Substitutions in a minibinder against a PqqD family protein

The target is a PqqD family protein from Puniceicoccales, or possibly one domain of it.

Target sequence: MDQKQNTAIITLAGKKAELCFDRHARYRYGQMGGNLNALLTIPGQDYFQTIILIWAALDEQGRKTYPSADMLVDELTEQDERYEAVLQAAVNAGWFGKQSKKENS

Starting binder sequence: NSNGSSMTVEELVKELKKLKKKLENSPKFDSEVEYYIKRIEEALEEVEYTDVDDDLLFRIVMLVKEVSRYIYDKENQ

In silico complex, binder last:
């Protein structure tokens, strides 16, 4: 019974890559110019922003395999089923705010 | 929060309303456009009448992304 809803496993170049959406991943995402608003709302940026998101969430071994986010360009496409699992993990990790007027969070 | 890159349910709802308006003003209004309008309307209703848990939030995030991409592709075919 694992509560690690902030993780995802995706396949990159035929190998499994573990993603973790912890505070260090959030820092790397911002450092690389990641912006969740741009990912969702600026047409034409969704692909680049998702690549940065995946890279930021890679573990250290994954970042050694892909030393920069642009090296993921060849492994990912603009319409990719893997993006759903990635975004699900980011949502589960609280990267999107749930603040509504109904509840204190 | 402190970095300002967060998106909240309120911002996502605002974006859905913006997207719905763009679809309603589509120069080529067809069943595909109508389908997306309906999906947005259903999502907005759900947010209004239920608590937003992670599952609903995820569905809203994906809907925003999907519709934004659809409009972009249609405009730049």

All structures and all verdicts on binding here come from computed predictions, and none is measured.

1. Binder E10, in helix 1, only grazes target S100. True or false: the E10S variant is predicted to bind less tightly than the parent, meaning the best design so far? False; predicted binding is roughly equal. Serine settles against S100, but this small contact seems to add little, and the parent stays.

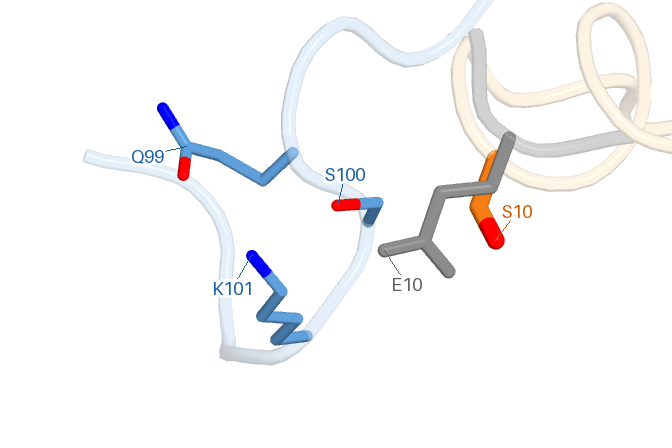
E10S is shown near target Q99, S100 and K101, with the old side chain gray, the new one orange and target residues blue. Dashes in these pictures mark polar contacts in a single prediction; some don't hold up in repeat predictions, and the text doesn't count them.

2. Binder M7, in a loop, lies against target L36, N37, L40 and F96, and forms a backbone hydrogen bond with G97. Would swapping in M7F be a predicted upgrade? No, a downgrade, so M7 stays. Phenylalanine keeps the hydrogen bond but loses L36, and binder K65 loses target L40. A rigid ring probably follows this surface less well than flexible methionine.

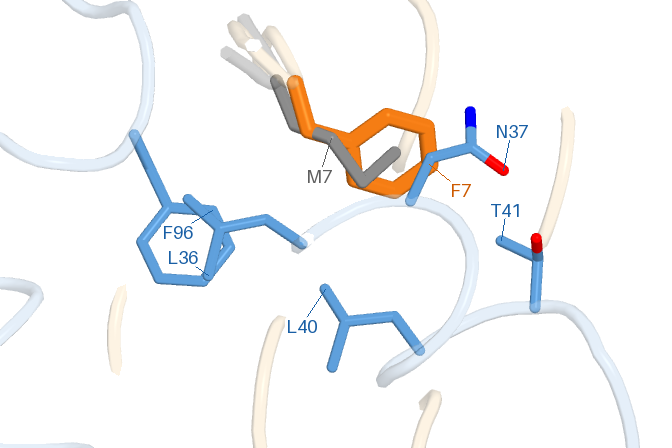
M7F is shown with target L36, N37, L40, T41 and F96.

3. Would E10Q, replacing the binder glutamate that skims target S100, help or hurt the predicted interaction? Neither, really, and E10 stays. Glutamine only brushes target Q99. It is close to glutamate in size but neutral, which suggests the charge matters little here.

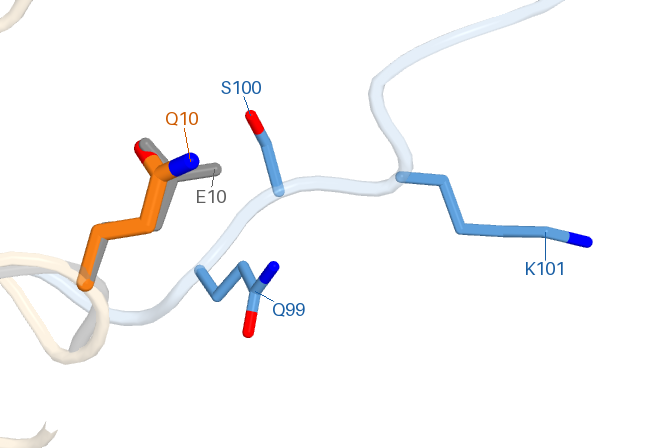
E10Q is shown with target Q99, S100 and K101.

4. Binder R69, in helix 3, forms a salt bridge with target D46. True or false: R69H weakens predicted binding? False; it is about level, and R69 stays. Histidine makes a hydrogen bond to D46, apparently an adequate substitute for the charge pair.

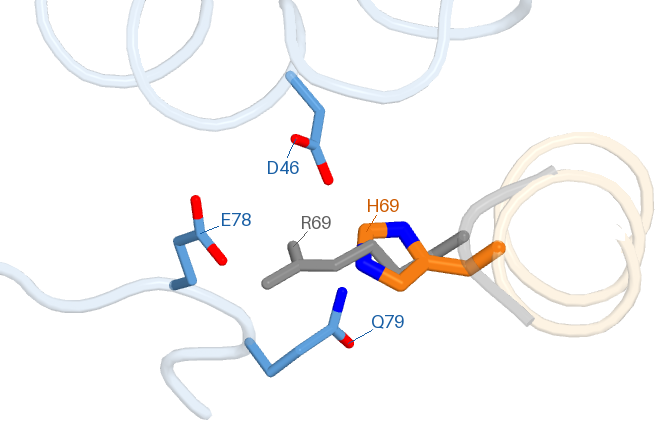
R69H is shown with target D46, E78 and Q79.

5. Binder L12, in helix 1, scarcely reaches target L40. Suppose someone swaps in L12M: is that an upgrade for predicted binding? Yes, and this variant becomes the parent. Methionine rests against both L40 and F96, while binder D55 gains a salt bridge to target K4. The longer, unbranched side chain probably reaches hydrophobic surface that leucine leaves uncovered.

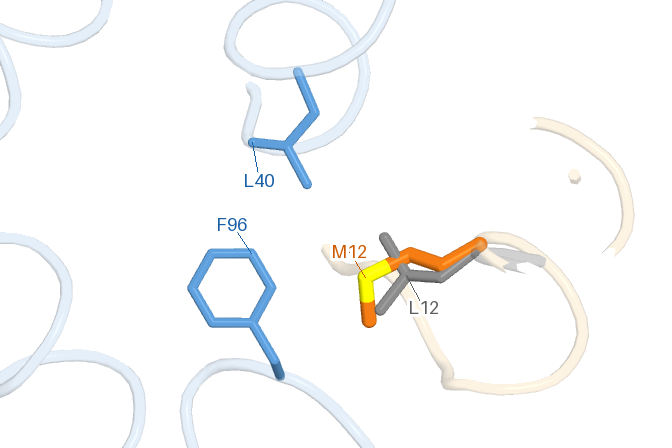
L12M is shown with target L40 and F96.

6. Binder S5, in a loop, has glancing contact with target R26, N35 and L36. Would S5A help or hurt in the prediction? Neither, so S5 stays. Alanine sits against N35, and the serine hydroxyl appears dispensable in this parent.

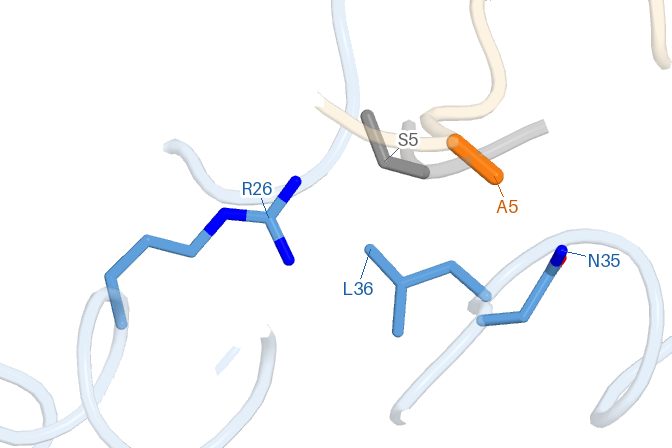
S5A is shown with target R26, N35 and L36.

7. Binder D55, in helix 3, now pairs with target K4. True or false: the D55A variant is expected to bind less tightly? False; the two are roughly equal, and D55 stays. Alanine has no lasting target contact, and binder M7 loses target T41. The salt bridge seems worth little, as is common for charge pairs exposed to water.

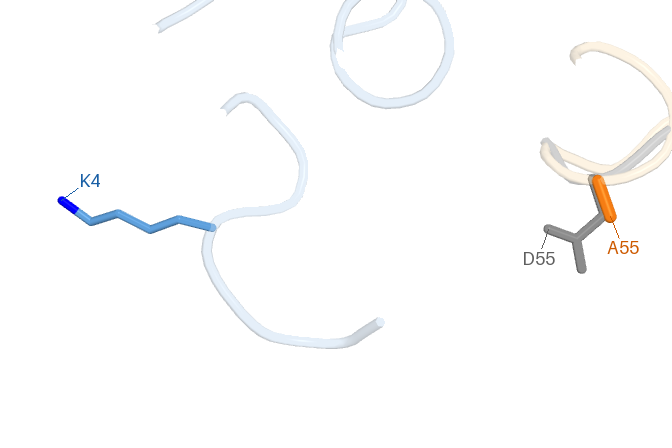
D55A is shown with target K4.

8. Binder V61, in helix 3, nestles against target L40, V91 and F96. Would V61F be a predicted upgrade? No, a large downgrade, and V61 stays. The variant cannot be placed reliably on the target, so there are no new contacts to interpret. The ring is probably too bulky for the space that valine fills.

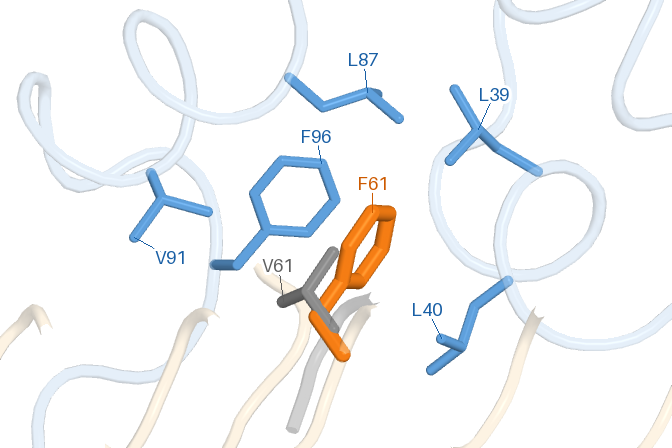
V61F is shown with target L39, L40, L87, V91 and F96.

9. Would D55E, lengthening the binder acid that pairs with target K4, help or hurt modelled binding? Neither, and the parent is unchanged. Glutamate keeps the charge but finds no stable partner on the target, again suggesting that the bridge is optional.

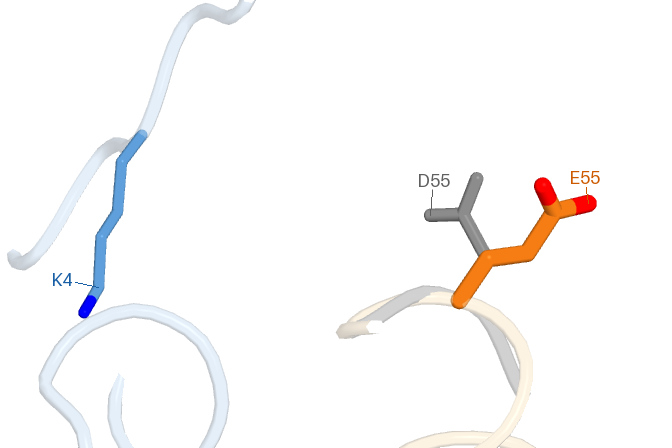
D55E is shown with target K4.

10. True or false: D55Q, which neutralizes the binder's salt-bridge partner for target K4, loosens predicted binding? False; it is much the same, and D55 stays. Glutamine makes no persistent target contact. With alanine, glutamate and glutamine all tolerated, this position appears to contribute little.

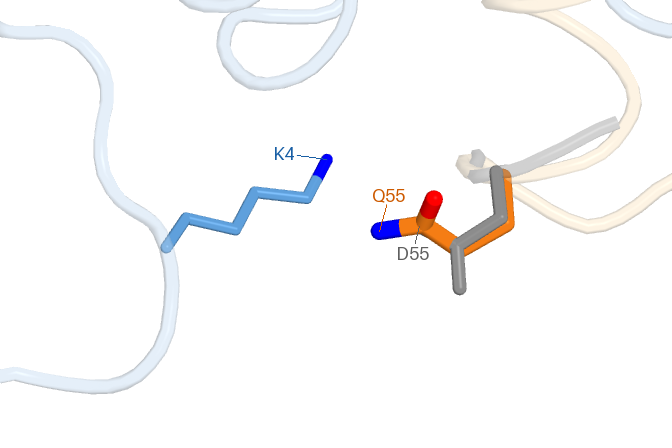
D55Q is shown with target K4.

11. Binder L57, in helix 3, leans on target V91, F96 and K98. Suppose someone swaps in L57I: does predicted binding improve? No, it is more of a wash, and L57 stays. Isoleucine keeps V91 and K98 but loses F96. Elsewhere, binder K65 gains a salt bridge to target D46, and binder M7 loses target T41. An aliphatic side chain of the same size seems to fit well enough.

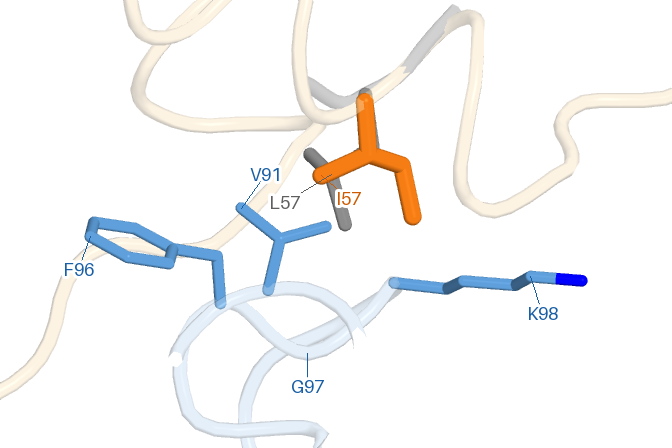
L57I is shown with target V91, F96, G97 and K98.

12. Would L57F, at the same binder site against target V91, F96 and K98, help or hurt the predicted interaction? It hurts badly, and L57 stays. Phenylalanine touches V91, F96 and G97 but loses K98. Binder M7 and V9 both lose their backbone hydrogen bonds to target G97, and binder T8 loses contact with it too. Binder K65 and R69 gain contacts with target D46 and E78 respectively, including a K65 salt bridge, without making up the loss. The larger ring probably pries the target loop away from the binder backbone.

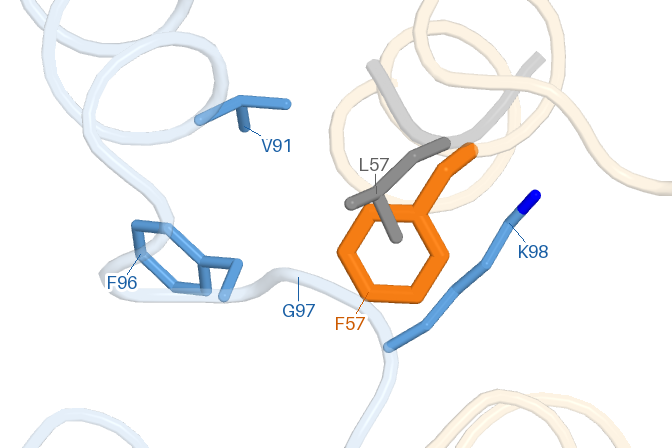
L57F is shown with target V91, F96, G97 and K98.

13. Binder S6, in a loop, lightly brushes target R26, L36 and W95. True or false: the S6Y variant is predicted to bind less tightly than the parent? False; it is predicted to bind more tightly and becomes the parent. Tyrosine itself holds no consistent target contact. Binder K65 gains a salt bridge to target D46 and binder R69 meets target E78, while binder D55, V61 and K65 lose target K4, L40 and L39 respectively. The effect may be indirect, but the contacts do not explain it, since the same gains accompany L57F.

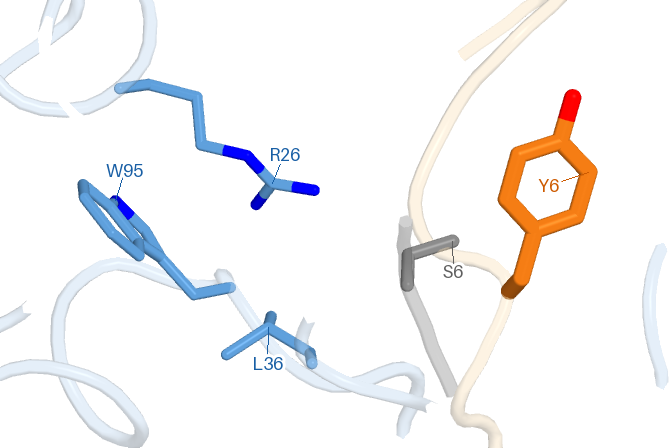
S6Y is shown with target R26, L36 and W95.

14. Binder D54, in helix 3, touches target K4 and forms a salt bridge with target K98. Would the charge reversal D54K be a predicted upgrade? No, it comes out about even, and D54 stays. Lysine hydrogen-bonds to the backbone of target V91, and binder Y6 and L57 pick up target K98 and G97 respectively. Binder T8 loses target G97, while binder V9 loses both target K98 and its hydrogen bond to G97. The gains and losses may cancel.

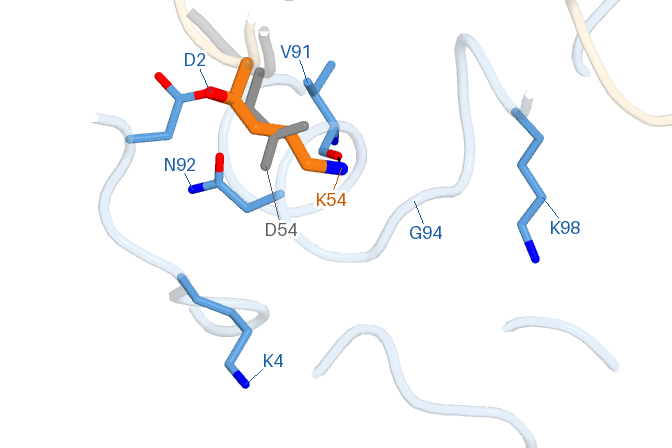
D54K is shown with target D2, K4, V91, N92, G94 and K98.

15. Binder E10 rests against target S100 in this parent. Would E10D help or hurt predicted binding? Neither, and E10 stays. The shorter acid still reaches S100. Together with the serine and glutamine results, this suggests little preference for length or charge.

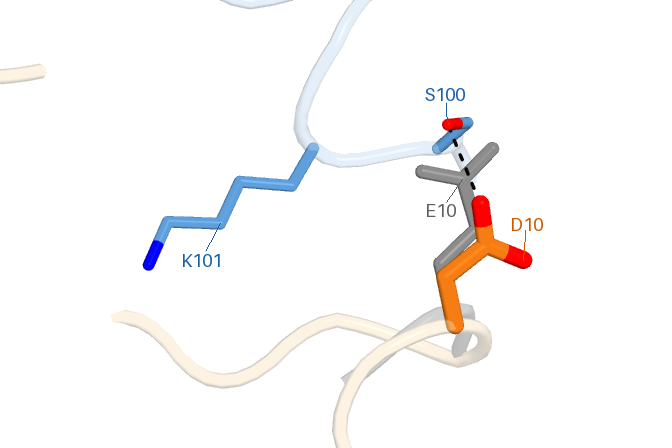
E10D is shown with target S100 and K101.

16. Binder S5, now beside Y6, makes only faint contact with target R26 and L36. True or false: S5A lowers predicted binding in this parent? True, so S5 stays. Alanine just skims R26, and binder K65 loses target D46, salt bridge included. Binder V61 regains target L40, binder K65 regains target L39, and binder S68 hydrogen-bonds to the backbone of target L40. The same substitution is neutral in trial 6, so its cost seems to depend on Y6, perhaps through the shape of the loop.

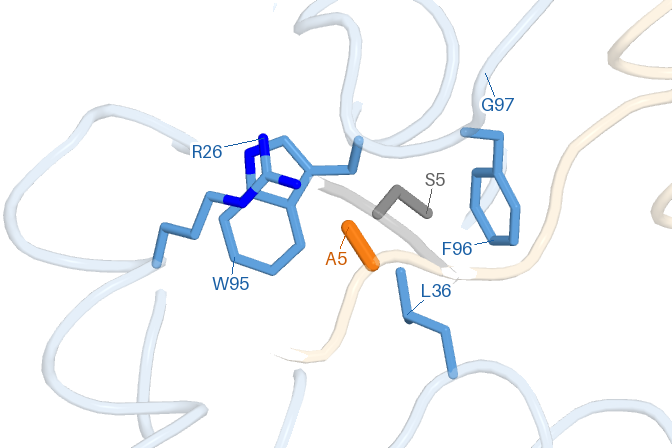
S5A is shown with target R26, L36, W95, F96 and G97.

The best design overall is the variant from trial 13, carrying L12M and S6Y. Its interface is modelled with confidence, and its predicted binding is far better than that of the starting design.

Final binder sequence: NSNGSYMTVEEMVKELKKLKKKLENSPKFDSEVEYYIKRIEEALEEVEYTDVDDDLLFRIVMLVKEVSRYIYDKENQ

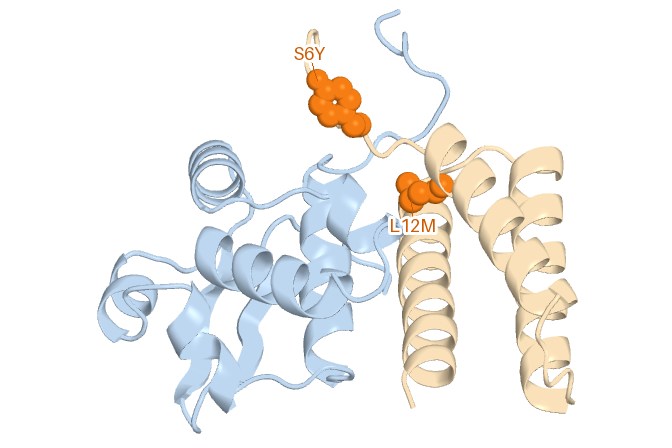
The final complex has the target in pale blue and the binder in pale orange, with side chains that differ from the start as orange spheres.

The predictions favor close-fitting, nonaromatic side chains against the target's hydrophobic patch around L36, L40, V91 and F96. That means methionine at binder positions 7 and 12, leucine or isoleucine at 57, and a small residue such as valine at 61. Binder F58, M62 and V64 extend this surface over target E84, L87, Q88 and L40, though no trial tests them. Backbone hydrogen bonds from binder M7 and V9 to target G97 also look worth preserving, although losing the V9 bond is tolerated with D54K.

In the binder's opening loop, the predictions favor tyrosine at 6 with serine kept at 5, for reasons that remain unclear. Polar positions are more forgiving: binder K65 and R69 pair with target D46, but histidine also serves at 69, and positions 10, 54 and 55 accept every substitution tried. The main thing to avoid is extra aromatic bulk against the hydrophobic patch, since phenylalanine is predicted to weaken binding at binder position 7 and to weaken it severely at 57 and 61.